Interviewer: The target is a DUF4348 domain-containing protein from Bacteroidales: MLDNNKDNVNVIDSSLVDRPDEYSEDFNTFVEKFSREERFQMQRIKFPISVVVPDSEHEAMASMEEKISRYDWEQLDLTYDSTYLTRPYDQYYQVVRYKNDTAIVEIRGINNGIYADYYFALIDKKWYLVTLYEASF

The starting design is a 67-residue minibinder: QSNFSKFPQERRGGIRIFFLEDGTIILTIAGREYRFNTIEEAIDFLIDFLEGREEFIKKHEEERFEQ

The predicted pose of the binder on its target:
Amino acid sequence: MLDNNKDNVNVIDSSLVDRPDEYSEDFNTFVEKFSREERFQMQRIKFPISVVVPDSEHEAMASMEEKISRYDWEQLDLTYDSTYLTRPYDQYYQVVRYKNDTAIVEIRGINNGIYADYYFALIDKKWYLVTLYEASF
Amino acid sequence: QSNFSKFPQERRGGIRIFFLEDGTIILTIAGREYRFNTIEEAIDFLIDFLEGREEFIKKHEEERFEQ
């Protein structure tokens, strides 16, 4: 009775299911592959994905949520190095912040309108992109 | 169409102002167009947009990682 589970878990013997921490994906390794490999990226996004943006069309300056389907998704590249601080265009810094099973890739422009947060959640030992906050202009 | 890109800001288009011969002012922000009859109206809208964006960012950063 080994393959009846549909949630990416094969249960053979509970003693063989090691502690979640030991088998959980390393985020840095994950995000590198996620950025490089198009099919892998598509498999690790929870579609339809929520993108939360400023709503400048309402006088209350509220936020709004957009849902992006897999068919509208454009490849995301989160690779980063220090040259992004000094290149002649689109300078930004990138930092990852962790809390529990959440990792946020923060992207902040330097003297420009770049602003985004990419929320990743650890689900069943694997990282998934689950929400974006986007305020770039 | 392209609310996100390979690089976060490359496909946003920035902020642009166009002055038409008939006096219409077109303000383009993040790929959306807004039309005004006077420069004063366009500038007021832009200020409100930037202030609202700053409040959105402030609220988001205060609330992230909350339960």

How does it sit?

Designer: Its second helix lies across the target's sheet, with binder F56 against target V52, V53, P54, S63 and A135. Binder R53 hydrogen-bonds to the backbone of target G113 and A135, and several binder side chains gather around target F137. All structures and outcomes here are model predictions, so experiments might show something different.

Interviewer: What does the first trial, K6Y with R64H, do?

Designer: Binder K6 touches target D77, while binder R64 forms salt bridges with target E106 and D117. The variant ranks worse. The pose shifts, Y6 reaches target V51, V53 and I68, and H64 hydrogen-bonds to target Y133. Losing the salt bridges may outweigh those gains.

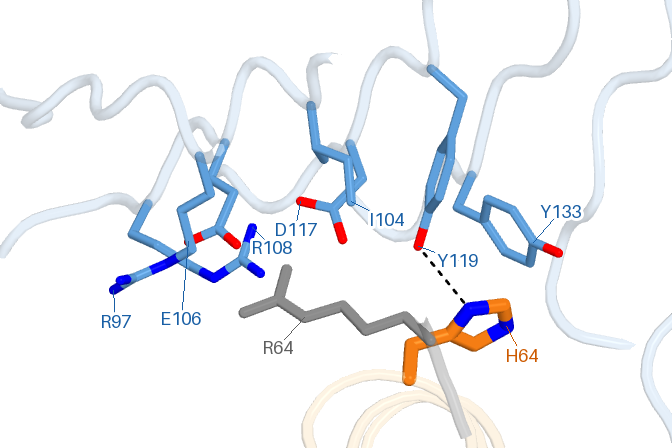
R64H near target E106, D117 and Y133, with the old side chain gray, the new one orange and target residues blue. Throughout, dashed lines are the polar contacts of just the one model drawn; only those that persist from model to model count as bonds in the text.

Interviewer: And F4L, R32K and H60R?

Designer: Binder F4 has no steady contact, R32 pairs with target E57 and E66, and H60 hydrogen-bonds to target D117. Predicted affinity is about the same, so the parent sequence stays. L4 finds target I68 and L132, but the E66 and D117 links go, perhaps cancelling the benefit.

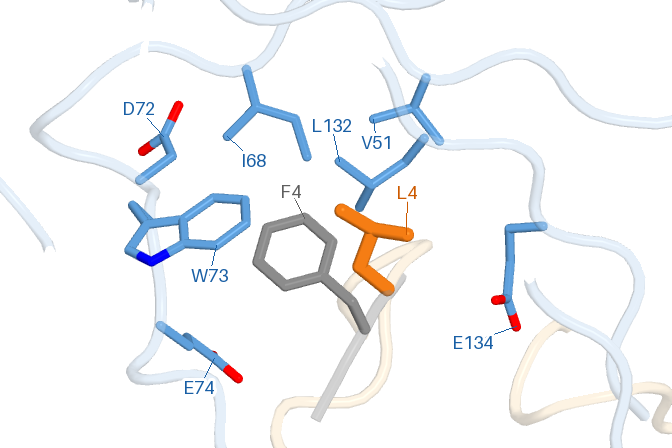
F4L near target I68 and L132.

Interviewer: What about F4M, K6E and F45M?

Designer: Binder F4 is free of the target, K6 meets target D77, and F45 grazes target S56. This ranks far worse. No reliable pose emerges, so repulsion between E6 and target D77 is only a guess.

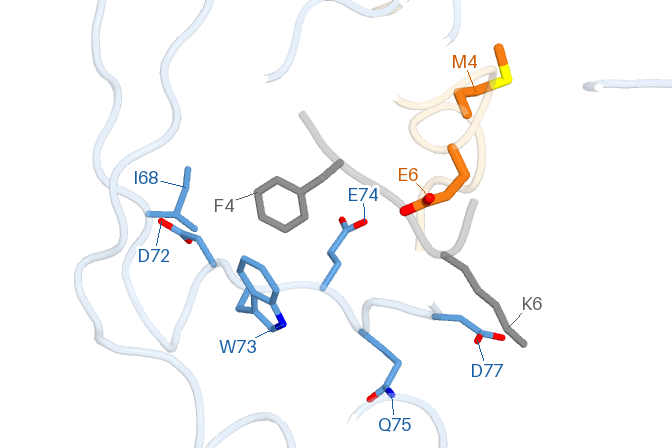
F4M and K6E near target E74 and D77.

Interviewer: How do N3R and R12A fare?

Designer: Binder N3 has no lasting contact, and R12 rests on target S136 and F137. The pair is expected to enhance affinity and becomes the parent sequence. R3 holds nothing steadily, A12 only brushes target F137, and binder A30 now packs against that ring. Less crowding there may help, though neither replacement is tested alone.

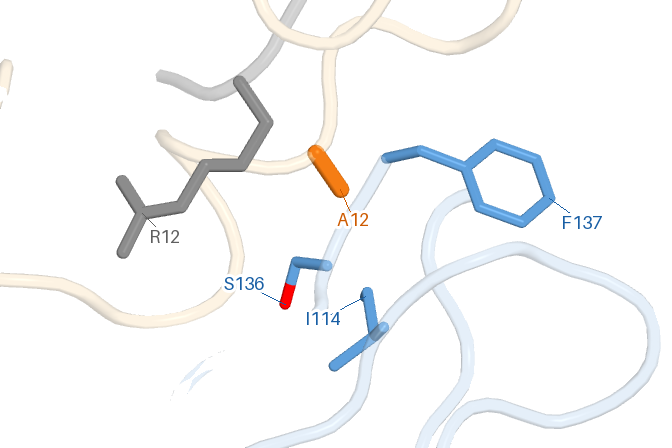
R12A near target S136 and F137.

Interviewer: Then E55V with K59E?

Designer: Binder E55 lies against target A60 and M61, and K59 just reaches M61. Predicted affinity is much lower. There is no dependable pose, and those modest contacts don't explain the drop.

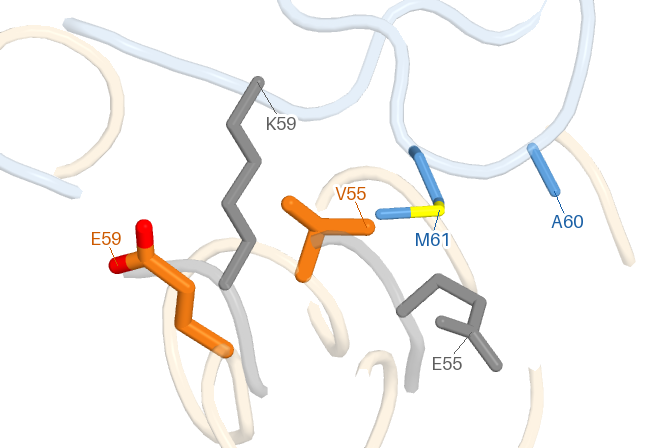
E55V and K59E near target A60 and M61.

Interviewer: What happens with F56Y and I57V?

Designer: Binder F56 occupies the patch around target P54, and I57 leans on target Y115. The variant underperforms badly in silico. Y56 hydrogen-bonds to the backbone of target V52, and V57 still reaches Y115. The largely nonpolar patch may accommodate a hydroxyl poorly, but the smaller valine could also contribute.

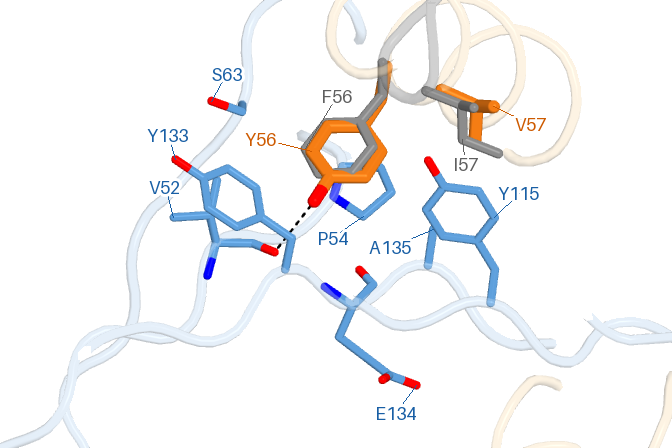
F56Y and I57V near target V52, P54 and Y115.

Interviewer: And S2N, L50F and E55R?

Designer: Binder S2 skims target E66, L50 touches target F137, and E55 meets target A60 and M61. The ranking hardly moves, and the parent sequence stays. In a shifted pose, F50 keeps the F137 contact while N2 and R55 make only glancing ones. Glutamate seems dispensable at binder position 55.

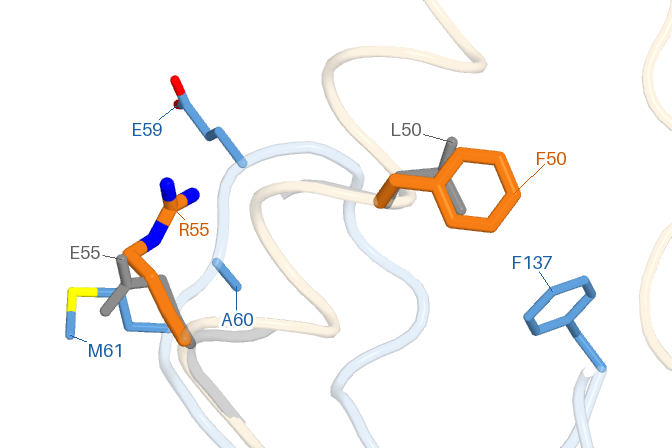
E55R and L50F near target M61 and F137.

Interviewer: What of F4Y with F49L?

Designer: In this parent sequence, binder F4 sits on target I68 and L132, and F49 on target F137. The replacements are expected to hurt. Y4 merely brushes target D90 and L49 has no steady partner, so lost hydrophobic packing is a likely cause.

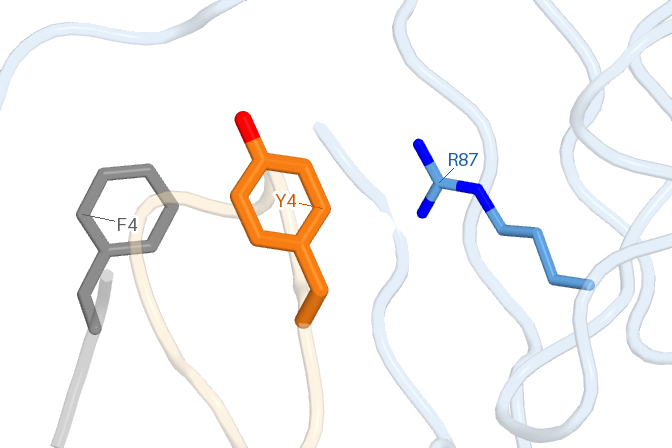
F4Y with target R87.

Interviewer: How about K6E, F7L and R53A?

Designer: Binder K6 and F7 contact target D77, while R53 bonds to the backbone of target G113 and A135. Predicted affinity is far lower, with no trustworthy pose. Alanine cannot make those side-chain hydrogen bonds, but K6E also appeared in an earlier large drop, so the cause is unresolved.

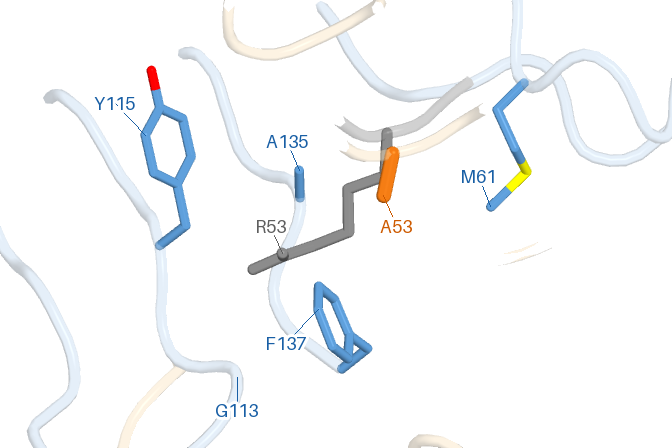
R53A near target G113, A135 and F137.

Interviewer: And F4L, P8S and R32K?

Designer: Binder F4 touches target I68 and L132, P8 touches target I107 and Y118, and R32 has no steady partner. This outperforms the parent sequence in silico and replaces it. The pose shifts: L4 meets target I114, S8 hydrogen-bonds to target E134, and K32 pairs with target E57. Binder R3 now engages target D77 and T79. Serine offers a hydrogen-bond donor that proline lacks, which may matter, although the credit belongs to the set.

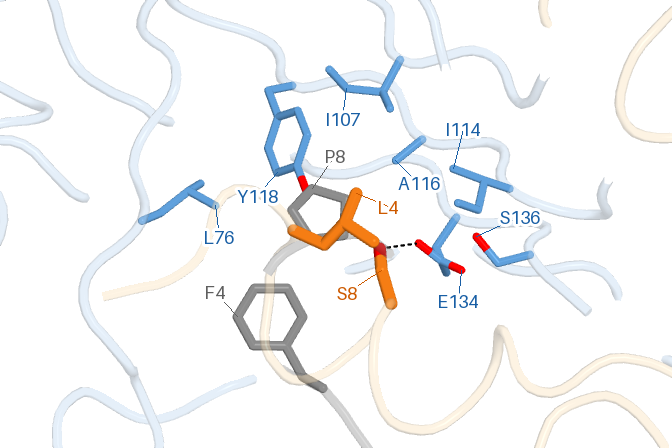
F4L and P8S near target I114, Y118 and E134.

Interviewer: What do K6G, E63N and F65Y do?

Designer: Binder K6 rests on target E74, F65 on target R97, and E63 on nothing steadily. They are expected to reduce affinity. G6 and Y65 make only faint contact, and binder R3 loses its salt bridge to target D81. Glycine may loosen the first helix, while packing also thins at the far end.

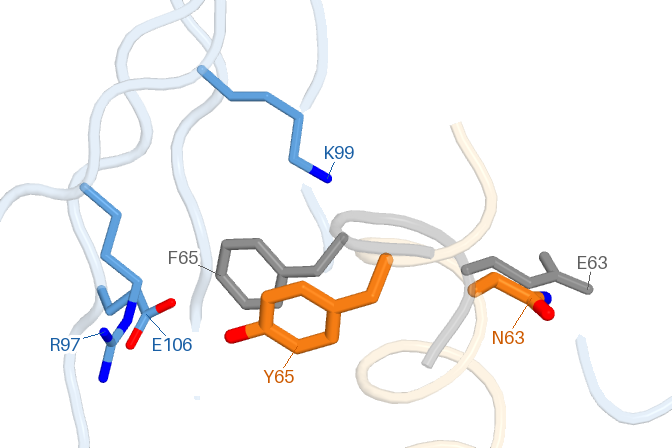
F65Y and E63N near target R97 and K99.

Interviewer: Then A12P with F56Y?

Designer: Binder A12 grazes target I114, S136 and F137, and F56 sits by target P54. The result ranks far worse. Y56 again bonds to target V52, P12 loses contact, and the pose shifts, separating binder R3 from target D77 and T79. Two large drops with Y56 cast suspicion on its hydroxyl, though proline may also distort the loop.

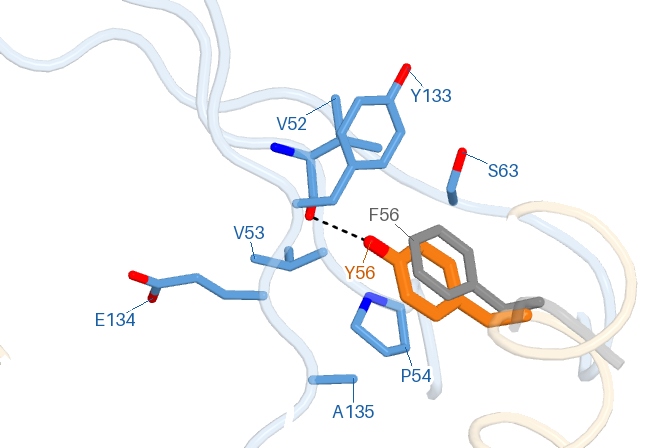
F56Y near target V52, P54 and A135.

Interviewer: And F7L with E55R?

Designer: Binder F7 now covers target V51, V53, E66, I68 and E134, while E55 has no steady contact. Predicted affinity is lower. Neither new side chain holds the target, and the pose moves. Since E55R was tolerated in an earlier combination, losing the broad aromatic ring is the likelier cause.

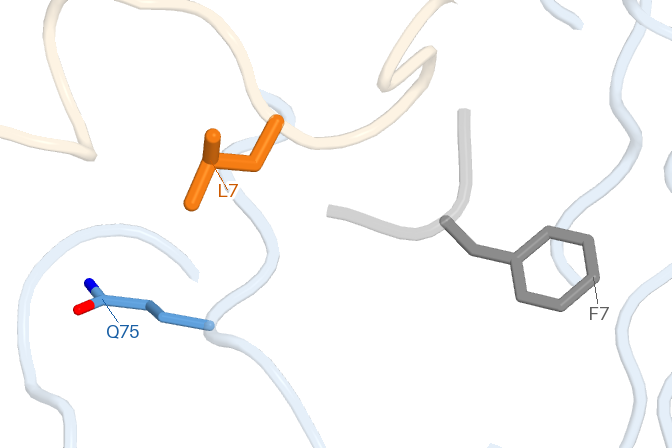
F7L with target Q75.

Interviewer: What about L4M and R53F?

Designer: Binder L4 touches target I114, and R53 still bonds to the target backbone. These are expected to hurt greatly. M4 keeps I114, and F53 packs against target P54, M61, A135 and F137, but binder L50 loses F137. The added packing probably cannot replace arginine's hydrogen bonds.

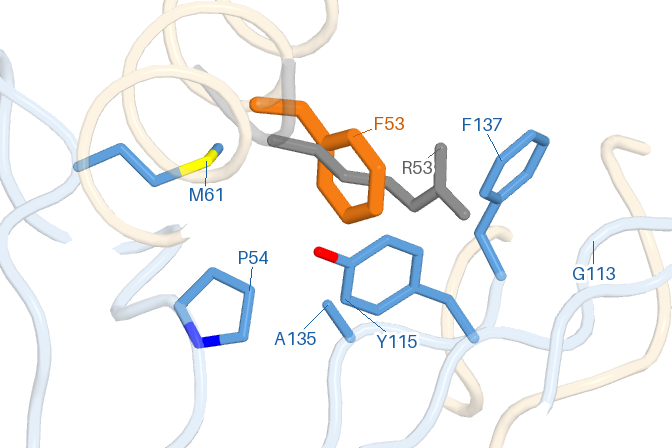
R53F near target G113, A135 and F137.

Interviewer: How do Q1M, Y34K and D48E compare?

Designer: Binder Q1 lies on target Q75 and D77, Y34 hydrogen-bonds to target S56, and D48 has no steady partner. Predicted affinity is essentially unchanged, so none is kept. M1 makes the same contacts, and K34 takes over the salt bridge to target E57 from binder K32, apparently an even trade.

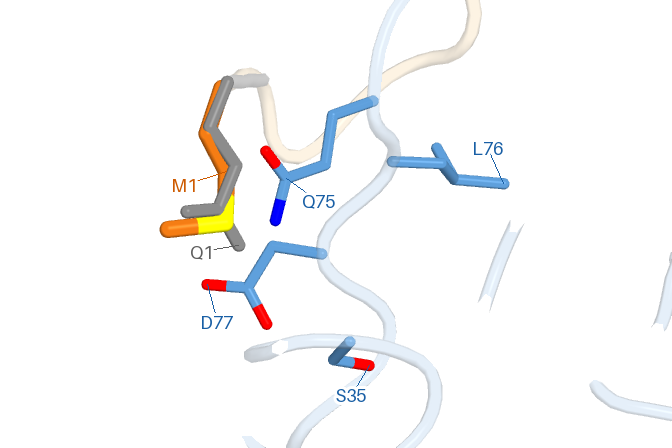
Q1M near target Q75 and D77.

Interviewer: And L46I with E61H?

Designer: Binder L46 makes no steady target contact, while E61 forms a salt bridge with target R108 and a hydrogen bond with target Y115. The variant ranks better and becomes the parent sequence. H61 hydrogen-bonds to both, and I46 stays off the interface. Histidine may fit better near acidic target D117, though I46 could act through the binder's fold.

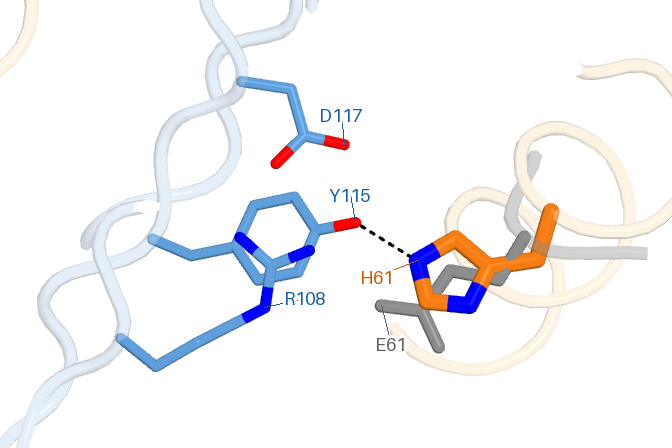
E61H near target R108, Y115 and D117.

Interviewer: What follows from L4F and A12V?

Designer: Binder L4 rests on target I114, which A12 skims along with target S136 and F137. The pair is expected to reduce affinity sharply. F4 moves to target V51, I68, W73 and L132, V12 packs against target I114 and F137, and binder F7 loses target W73. The two phenylalanines may compete for one patch, or valine may crowd its site.

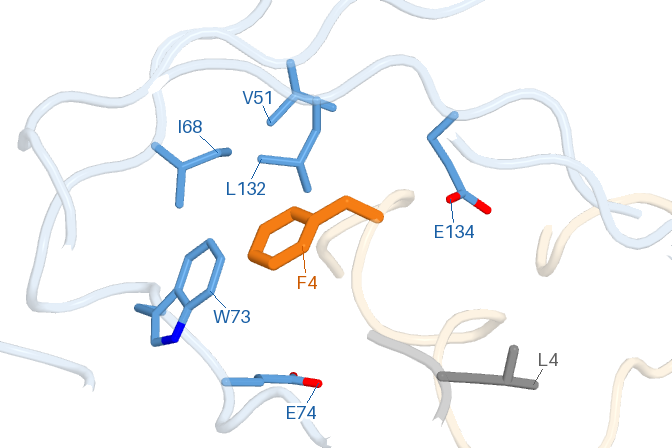
L4F near target V51, I68, W73 and L132.

Interviewer: And L50F with F56E?

Designer: Binder L50 contacts target F137, and F56 spans the patch from target V52 to A135. This underperforms by a wide margin in silico. F50 retains F137, but E56 keeps only target P54 and S63. With L50F tolerated in an earlier combination, putting a charge in that nonpolar patch is the probable cause.

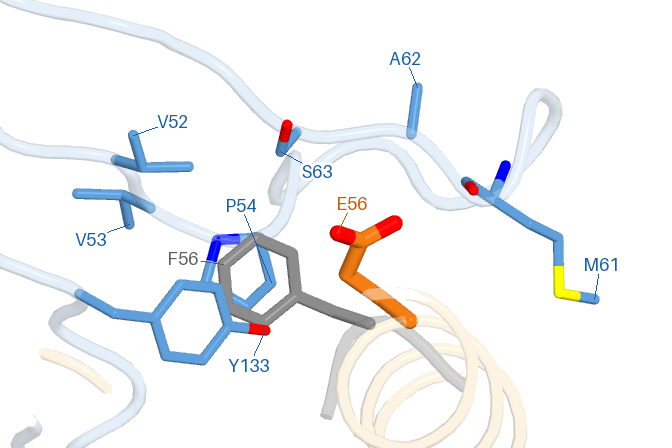
F56E near target V52, V53, P54 and S63.

Interviewer: What about Q1M with R11P?

Designer: Binder Q1 hydrogen-bonds to target Q75, and R11 lies against target E134 and S136. Predicted affinity is much lower. The pose shifts, both new residues scarcely reach the target, and binder R3 loses target D77. Q1M was tolerated before, so proline disturbing the first helix seems the better explanation.

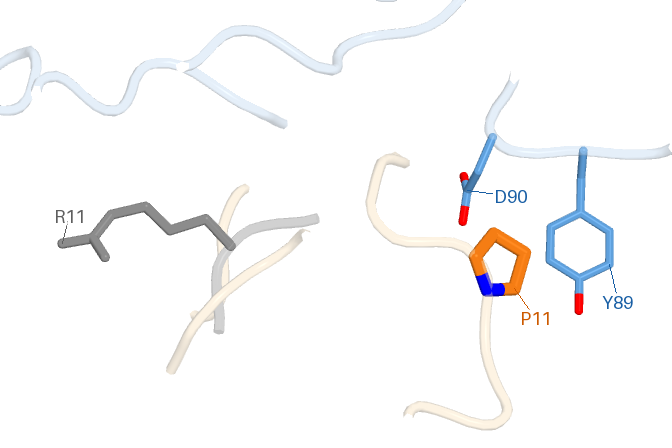
R11P near target Y89 and D90.

Interviewer: Which design comes out best overall?

Designer: The one carrying N3R, F4L, P8S, R12A, R32K, L46I and E61H. It ranks far better than the start, with a confidently predicted interface: QSRLSKFSQERAGGIRIFFLEDGTIILTIAGKEYRFNTIEEAIDFIIDFLEGREEFIKKHHEERFEQ

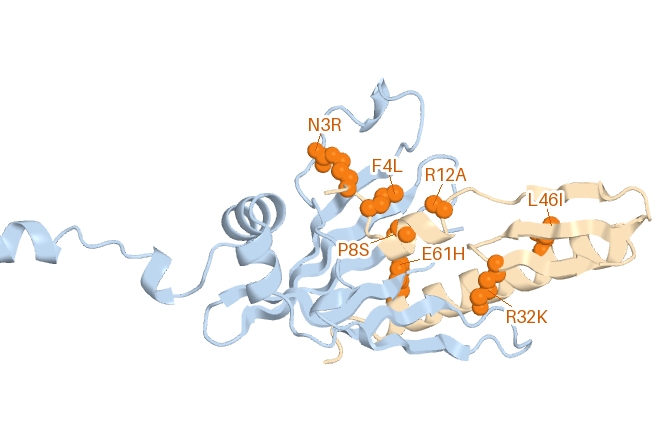
The final complex, with the target pale blue, the binder pale orange and the side chains that differ from the start as orange spheres.

Interviewer: So what does this target want from a binder?

Designer: The predictions favor phenylalanine at binder position 56, against target V52 to P54, and at position 7, against target V51, I68, W73 and L132. They favor binder R53 bonding to the target backbone at A135, with nonpolar side chains around target F137. Polar contacts flank these: binder R3 with target D77 and T79, binder S8 with target E134, binder H61 with target R108 and Y115, and binder R64 with target E106 and D117. Leucine at binder position 4 and alanine at 12 suit this arrangement.

The predictions disfavor a hydroxyl or charge at binder position 56, losing R53 or F7, glutamate at 6, and proline at 11 or 12. Every replacement came with others, so each of these preferences remains an inference.